# Changing a minibinder against an Acidimicrobiales N-acetyltransferase

The target, an N-acetyltransferase from Acidimicrobiales (possibly one domain of it): MDVDIDLRSWPDGGRYRLLVDGEEVGELDYDERDGRRVLAHTGVHRSHRGHGLAARLVRRALDDARRDEVRVVPVCWYVVAYLDEHPEDRDLVHRPESGG

The starting design, a 93-residue minibinder: SLRRRLAAEFARAAEALVRGSPDEEATTERLISAAARLFESLSEREKTAFLRSYSRSTLRVLLKALKRFLERNPEDEEGGEVYVAIYQVVLQQ

The two are predicted to dock like this:
Amino acid sequence: MDVDIDLRSWPDGGRYRLLVDGEEVGELDYDERDGRRVLAHTGVHRSHRGHGLAARLVRRALDDARRDEVRVVPVCWYVVAYLDEHPEDRDLVHRPESGG
Amino acid sequence: SLRRRLAAEFARAAEALVRGSPDEEATTERLISAAARLFESLSEREKTAFLRSYSRSTLRVLLKALKRFLERNPEDEEGGEVYVAIYQVVLQQ
């Protein structure tokens, strides 16, 4: 089983593609907004779940954000859950001003 | 009223999860259903106020139960939305 992650990007966003033996079986989508990456969607095809593949997508997106010195906005539940369990990556999160 | 009834259903499910319900998955499904229906009738400000009526420790118990549920049901859109809504309130605390 040959697992790769491939980034396709455009001016206002991008997609990390999860590839298993050349077939796209998952993705992490983000939007570029106000100098931040909004991590909007993470998904892995049902037949490939349970192997830690979604976590690899998130790990790659966070590593890239740190390298690129940009903040992230975690929108999808999986990224939110990942960051809750990985406090070492929470410094990457953009903190919106919210009173209520 | 329906809104009051749904809030009570949410509260009962939340209390059961805090106590360590033996039927966690079923209780989480009830939590999601109550929240999804309730939130349809609430503005974002009202939703935040409702969730803030629960302690941070309670909300974290709910997040853990929701996460376990979503790991088995990752395409449950309502569950994902409820998870994120609760997390946003916890993060603001």

The site centred on a helical stretch of the target carrying Trp77, Val80, Ala81 and Asp84, with Arg49 on a nearby loop. The binder met it with helices 4 and 5 and the loop between them. All structures and binding effects here are model predictions, not experimental findings.

Each variant was built on the best design so far, called the baseline. Changes always refer to the binder.

## p.Arg52Tyr, p.Pro74Glu and p.Tyr87Phe

With p.Arg52Tyr, p.Pro74Glu and p.Tyr87Phe, the binder was predicted to bind about as strongly as the baseline, which was retained. In the binder's loop, Pro74 had rested against target Arg49. Glu74 kept that contact, added a salt bridge to it, and hydrogen-bonded to target Tyr78 and the Val44 backbone. On helix 5, Phe87 packed on target Val80 and Asp84 as tyrosine had, while position 52 on helix 3 lost a marginal touch with target Gly99. The new bonds brought no net gain, perhaps because polar groups must shed water to form them.

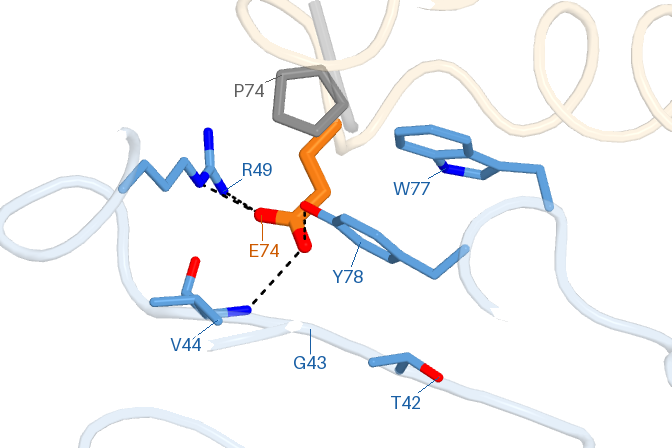
Close-up of p.Pro74Glu, with the old side chain in gray, the new one in orange, and target residues including Val44, Arg49 and Tyr78 in blue. Throughout, dashed lines are the polar contacts of just the one model drawn; a bond that most other predictions lack is treated as absent in the text.

## p.Leu70Phe

When it came to p.Leu70Phe, predicted binding got worse. Leu70, on binder helix 4, had packed against target Trp77, and with phenylalanine the binder could not be placed reliably. Both side chains are hydrophobic, so the likely problem was shape: a broad, rigid ring may not fit where leucine did.

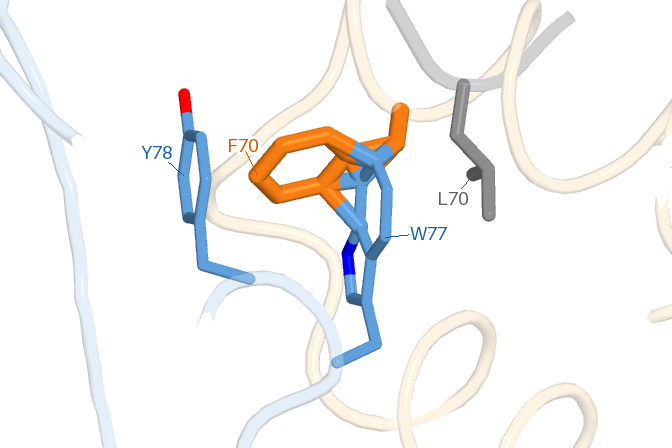
Close-up of p.Leu70Phe with target Trp77 and Tyr78.

## p.Tyr83Lys, p.Val84Thr and p.Tyr87Leu

The variant carrying p.Tyr83Lys, p.Val84Thr and p.Tyr87Leu behaved as a weaker binder in the model. On binder helix 5, Tyr83 had covered target Trp77, Val80 and Ala81, Val84 had met Trp77, and Tyr87 had lain on Val80 and Asp84. No dependable complex emerged. Removing two rings while adding a charge and a hydroxyl plausibly spoiled this largely nonpolar contact.

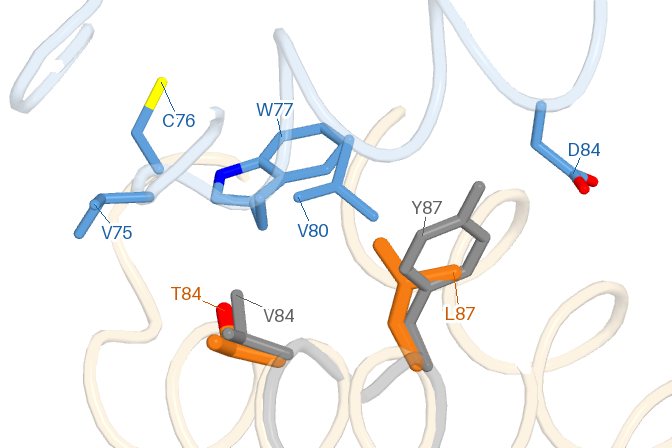
Close-up of p.Val84Thr and p.Tyr87Leu, laid onto the earlier design's pose, with target Trp77, Val80 and Asp84.

## p.Arg3Glu, p.Ser21Glu and p.Leu70Met

On this prediction, p.Arg3Glu, p.Ser21Glu and p.Leu70Met would make binding weaker. The binder's position became uncertain. Its Arg3, on helix 1, and Ser21, in a loop, had made no lasting target contact, so suspicion fell on replacing Leu70 with flexible methionine beside target Trp77. The two glutamates also made the binder more negative, however, which could matter against an acidic target.

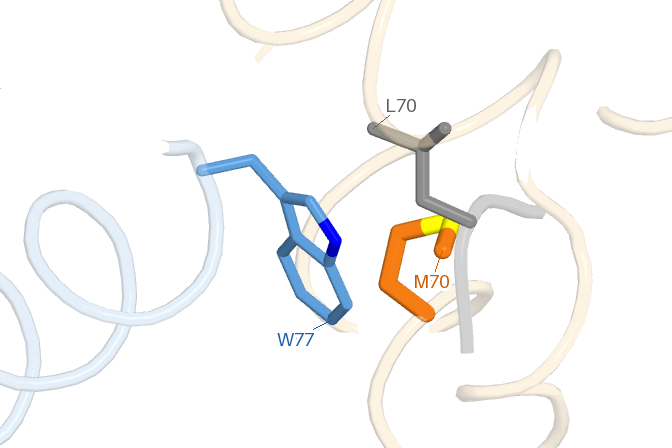
Close-up of p.Leu70Met with target Trp77.

## p.Lys67Trp, p.Leu70Trp and p.Glu75Trp

Against the target, p.Lys67Trp, p.Leu70Trp and p.Glu75Trp made for a worse predicted binder. Lys67, on binder helix 4, had packed on target Ala81 and formed a salt bridge with Glu85. The binder's Glu75 had paired with target Arg49. Tryptophans could preserve neither charge pair and may have crowded target Trp77, although the modelled complex was too uncertain to show this.

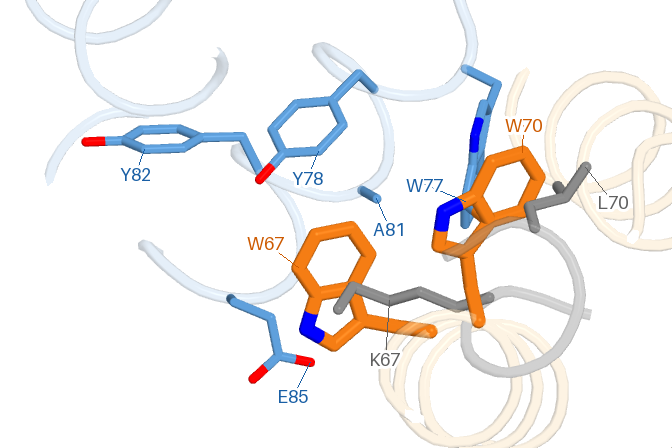
Close-up of p.Lys67Trp and p.Leu70Trp with target Trp77, Ala81 and Glu85.

## p.Glu75Gln

With p.Glu75Gln, the binder was expected to bind more weakly than the baseline, and it had no convincing placement. Glutamine is nearly the same size as glutamate but is neutral, so it cannot form the loop's salt bridge with target Arg49. Because this change came alone, it offered good evidence that the negative charge mattered.

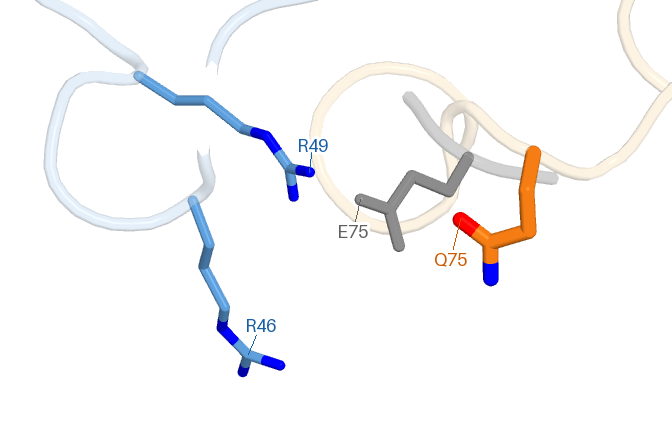
Close-up of p.Glu75Gln with target Arg46 and Arg49.

## p.Lys67Glu, p.Tyr83Phe and p.Gln92Leu

As for p.Lys67Glu, p.Tyr83Phe and p.Gln92Leu, modelled binding got worse, leaving no trustworthy arrangement. Reversing the charge at binder position 67 could have turned attraction to target Glu85 into repulsion. Phe83 kept the ring that had covered target Trp77 but lacked its hydroxyl, and Gln92, on helix 5, had only grazed the target's tail. Their separate effects remained unknown.

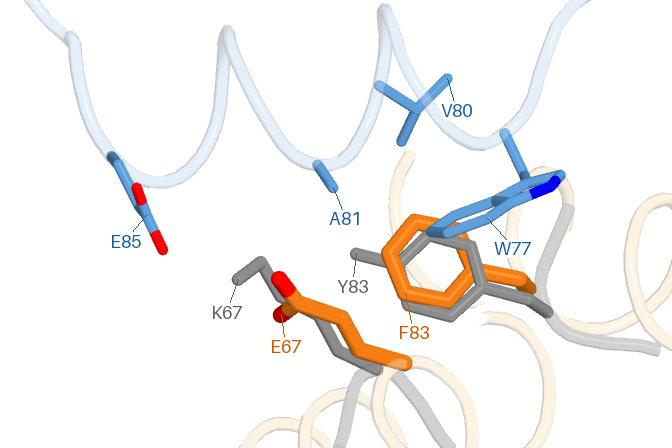
Close-up of p.Tyr83Phe and p.Lys67Glu with target Trp77, Val80, Ala81 and Glu85.

## p.Glu71Asp, p.Pro74Val and p.Tyr87Asn

The variant with p.Glu71Asp, p.Pro74Val and p.Tyr87Asn came out as a poorer binder in the prediction, without a settled binding mode. Glu71, on binder helix 4, had merely brushed target Trp77. Losing proline may have loosened the loop beside target Arg49, and small, polar asparagine probably could not cover target Val80 as the ring of Tyr87 had.

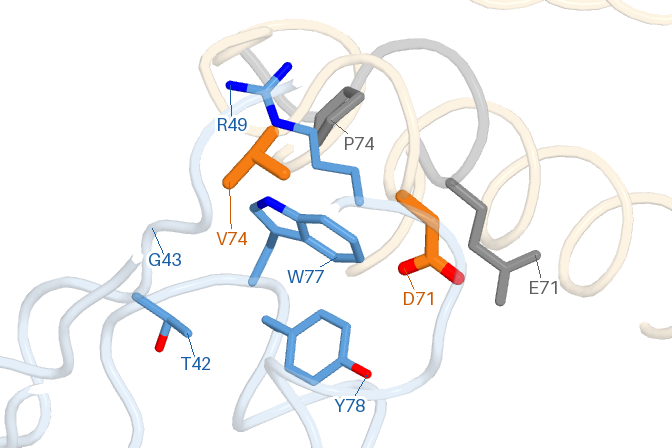
Close-up of p.Pro74Val and p.Glu71Asp with target Arg49, Trp77 and Tyr78.

## p.Leu70Met, p.Glu71Leu and p.Val84Phe

According to the model, p.Leu70Met, p.Glu71Leu and p.Val84Phe would weaken binding. All three binder positions had bordered target Trp77, with Leu70 and Val84 packing directly against it. The new side chains were all hydrophobic, yet the binder could not be docked with confidence. This suggested that fit around the tryptophan mattered more than added nonpolar surface.

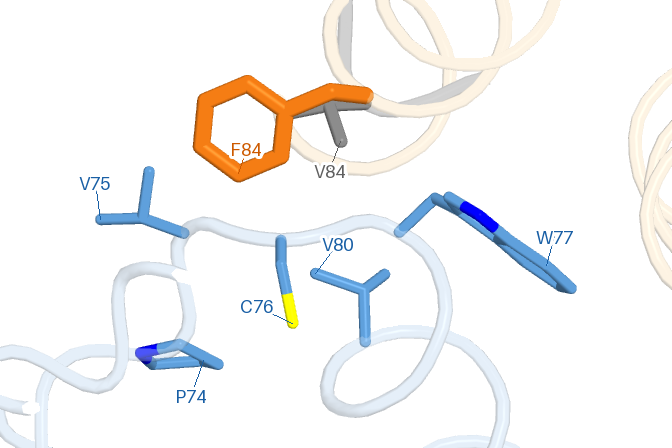
Close-up of p.Val84Phe, laid onto the earlier design's pose, with target Cys76, Trp77 and Val80.

## p.Val84Ile

Against this target, p.Val84Ile made for a weaker computed binder, again of uncertain placement. Isoleucine branches as valine does and is just one carbon larger. That such a modest change hurt suggested little spare room where binder Val84 met target Trp77, consistent with the earlier phenylalanine variant.

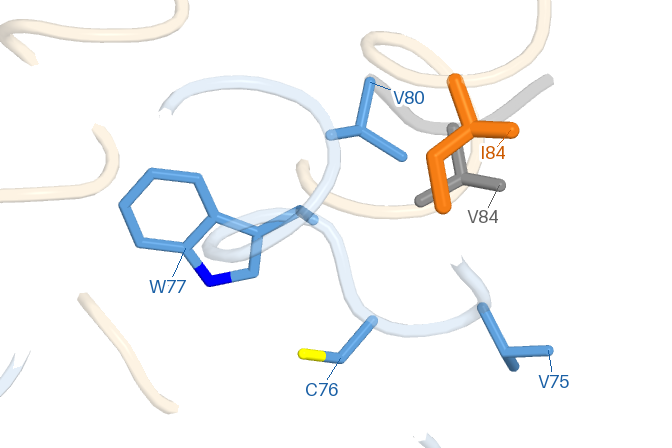
Close-up of p.Val84Ile with target Val75, Cys76, Trp77 and Val80.

## p.Lys67Leu, p.Glu75Asp and p.Tyr87Trp

With p.Lys67Leu, p.Glu75Asp and p.Tyr87Trp, the binder was predicted to bind far more strongly, and this variant became the baseline. Leu67 gave up lysine's contacts with target Ala81 and Glu85 and packed on Trp77 instead. Asp75 held the salt bridge to target Arg49 with a shorter side chain. Trp87 still covered target Val80 and Asp84, but also reached Leu83 and hydrogen-bonded to Asp84. The backbone of binder Pro74 gained a hydrogen bond to target Trp77.

Fuller burial of the target's nonpolar side chains, with the loop's charge preserved, was a plausible explanation. No single change could be given the credit.

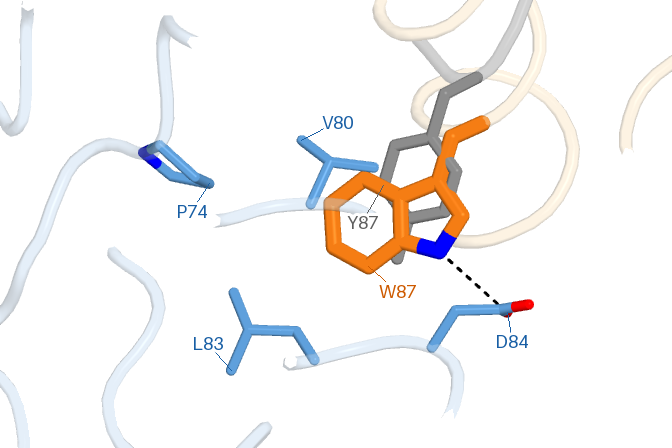
Close-up of p.Tyr87Trp with target Pro74, Val80, Leu83 and Asp84.

## p.Val90Leu

When it came to p.Val90Leu, predicted binding stayed about where it was, and the change was not kept. Although position 90 lay on binder helix 5, neither valine nor leucine made persistent contact with the target, so the extra carbon apparently had nothing there to bury.

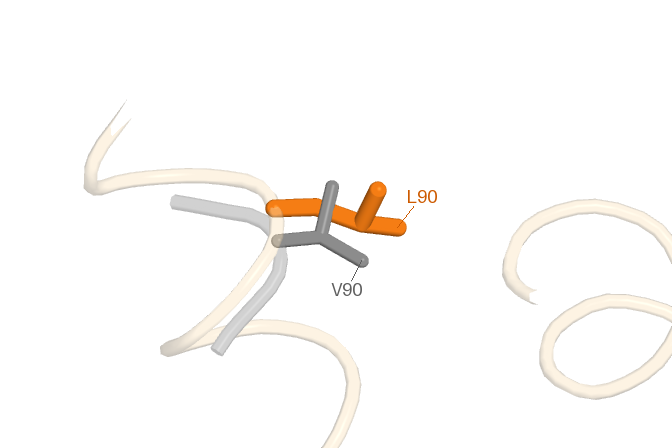
Close-up of p.Val90Leu, with no target residue near enough to be drawn.

## p.Leu70Phe, p.Tyr83Phe and p.Leu91Tyr

The variant combining p.Leu70Phe, p.Tyr83Phe and p.Leu91Tyr behaved as a severely compromised binder in the model, yielding no credible complex. Binder Leu70 and Tyr83 had both packed on target Trp77, while Leu91, on helix 5, had lightly touched target Arg90, Val93 and Arg95. Phe70 had already been harmful alone, so the result said little about the other two changes.

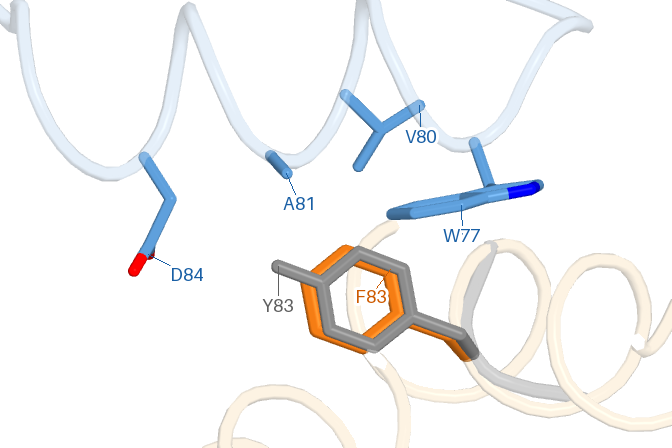
Close-up of p.Tyr83Phe with target Trp77, Val80, Ala81 and Asp84.

## p.Gln88Tyr

On this prediction, p.Gln88Tyr would make binding much stronger, and the change joined the baseline. Gln88, on binder helix 5, had scarcely reached the target's Pro74, a strand residue distinct from the binder's own Pro74. Tyrosine packed against that proline and hydrogen-bonded to its backbone. Aromatic rings pack well on proline, and a hydroxyl can bond to its carbonyl, so this one side chain probably supplied both useful burial and a directional anchor.

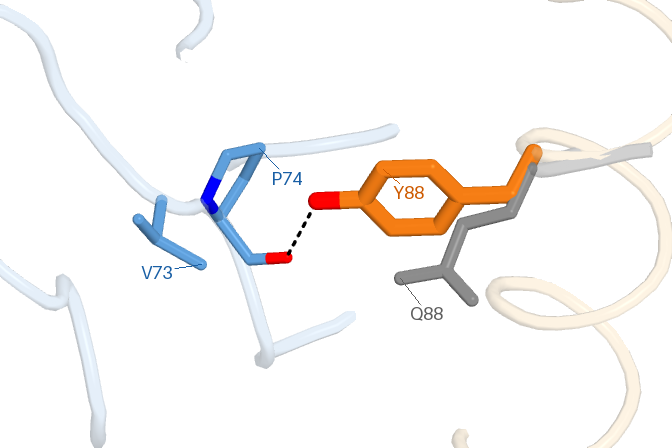
Close-up of p.Gln88Tyr with target Val73 and Pro74.

## p.Ala85Arg

Against the target, p.Ala85Arg made for an essentially unchanged binder in the model, so the baseline stood. Neither alanine nor arginine at this helix 5 position engaged the target steadily. The long, charged side chain presumably remained in solvent.

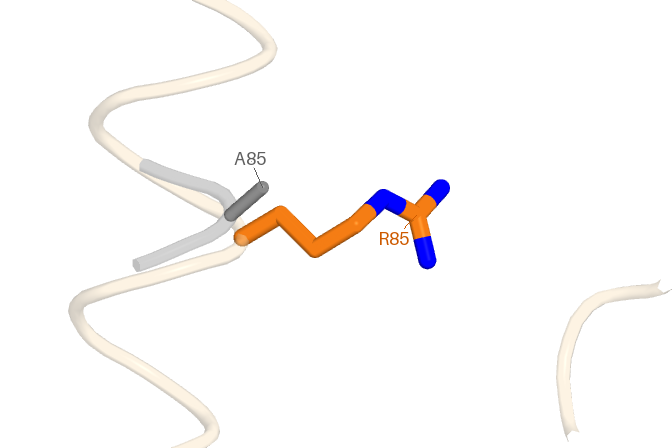
Close-up of p.Ala85Arg, with no target residue within drawing range.

## p.Leu67Val, p.Pro74Leu and p.Leu91Phe

With p.Leu67Val, p.Pro74Leu and p.Leu91Phe, the binder was expected to bind far more weakly than the baseline. The shorter Val67 lost target Trp77 and only skimmed Ala81. Leu74 packed on target Arg49 and Trp77 but lacked the backbone hydrogen bond to Trp77, and binder Trp87 lost target Leu83. Leu91 had packed on target Arg95 in the baseline; Phe91 kept this and added contact with Val93 and a backbone hydrogen bond to Arg95. Gains at the edge apparently could not offset losses at the centre.

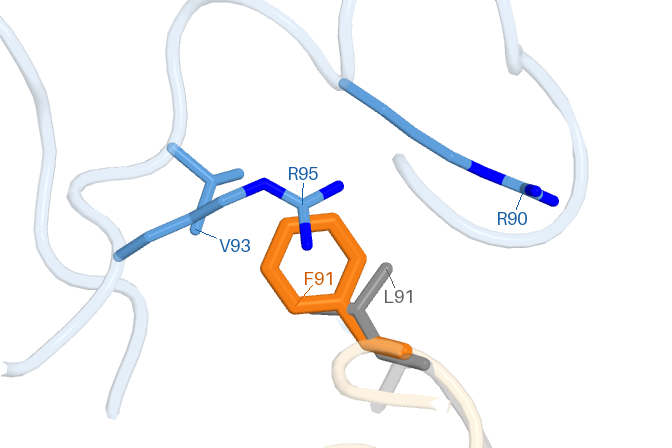
Close-up of p.Leu91Phe with target Arg90, Val93 and Arg95.

## p.Trp87Tyr, p.Tyr88Gln and p.Leu91Ala

As for p.Trp87Tyr, p.Tyr88Gln and p.Leu91Ala, computed binding got much worse, and the binder shifted on the target. Tyr87 retained packing on target Val80 and Asp84 and a hydrogen bond to Asp84, but missed Leu83. Gln88 lost hold of target Pro74, and Ala91 no longer reached target Arg95. Undoing the tyrosine at 88 probably explained part of the loss, given its earlier effect alone.

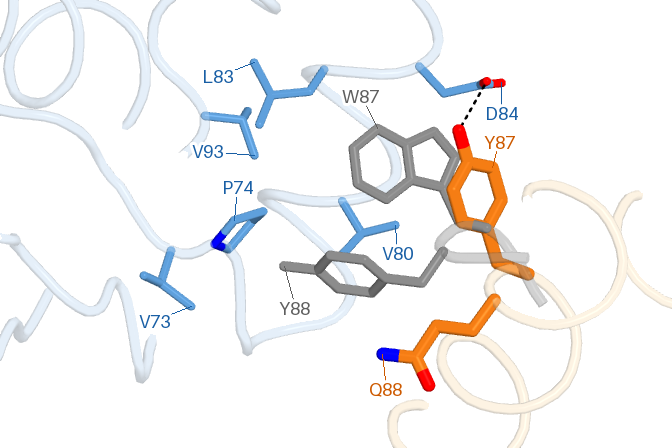
Close-up of p.Trp87Tyr and p.Tyr88Gln with target Pro74, Val80, Leu83 and Asp84.

## p.Leu70Asp, p.Tyr88Asp and p.Leu91Asp

The variant bearing p.Leu70Asp, p.Tyr88Asp and p.Leu91Asp was modelled as a far poorer binder, with no reliable orientation. The original side chains had packed on target Trp77, Pro74 and Arg95, respectively. Aspartate is short and costly to bury, making it a poor substitute for such packing. Any attraction between Asp91 and target Arg95 evidently did not compensate.

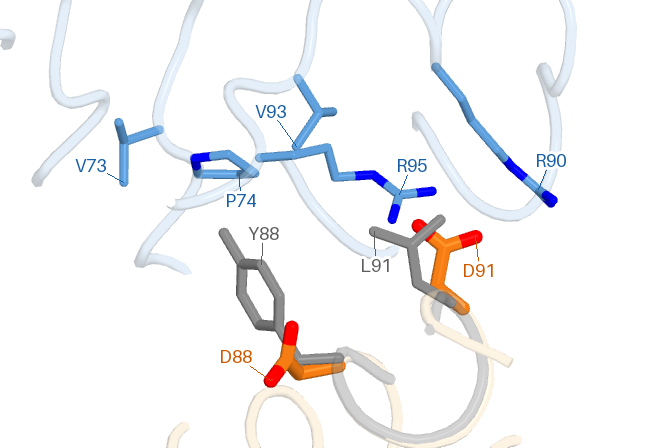
Close-up of p.Tyr88Asp and p.Leu91Asp, laid onto the earlier design's pose, with target Pro74, Arg90 and Arg95.

## p.Leu70Ala, p.Tyr83Phe and p.Leu91His

By the model's account, p.Leu70Ala, p.Tyr83Phe and p.Leu91His would make binding much weaker. Alanine probably left a gap beside target Trp77, Phe83 lacked the tyrosine hydroxyl, and histidine put a polar ring where leucine had met target Arg95. With the complex so uncertain, these explanations remained tentative.

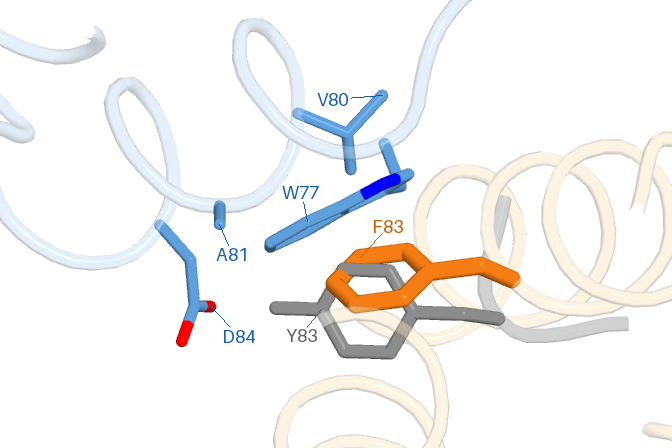
Close-up of p.Tyr83Phe beside target Trp77, Val80, Ala81 and Asp84.

## The resulting design

The best design overall carried p.Lys67Leu, p.Glu75Asp, p.Tyr87Trp and p.Gln88Tyr. It was predicted to bind far better than the start, with a confidently modelled interface.

Its sequence: SLRRRLAAEFARAAEALVRGSPDEEATTERLISAAARLFESLSEREKTAFLRSYSRSTLRVLLKALLRFLERNPDDEEGGEVYVAIWYVVLQQ

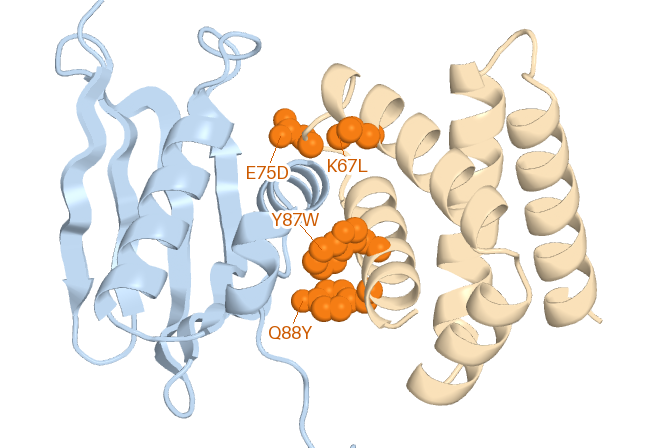
The whole final complex, with the target in pale blue, the binder in pale orange, and side chains that differ from the start as orange spheres.

## What this target wants from a binder

The predictions favored close nonpolar packing around target Trp77, supplied by binder Leu67, Leu70, Tyr83 and Val84. Size seemed critical: p.Leu70Phe and p.Val84Ile each hurt alone, and no variant replacing either residue did well. Every variant lacking Tyr83 also fared worse, although that position was never changed alone.

Along binder helix 5, the predictions favored tryptophan at 87, spanning target Val80, Leu83 and Asp84, and tyrosine at 88 against target Pro74, the one improvement traced to a single change. Leu91 contributed packing on target Arg95. In the binder's loop, they favored an acidic residue at 75 facing target Arg49, with Pro74 beside it and hydrogen-bonded through its backbone to target Trp77.

The predictions argued against crowding or hollowing out the packing around target Trp77, putting charges in place of nonpolar contacts, and neutralizing binder position 75. The changes at binder positions 85 and 90, which did not engage the target, offered no predicted benefit.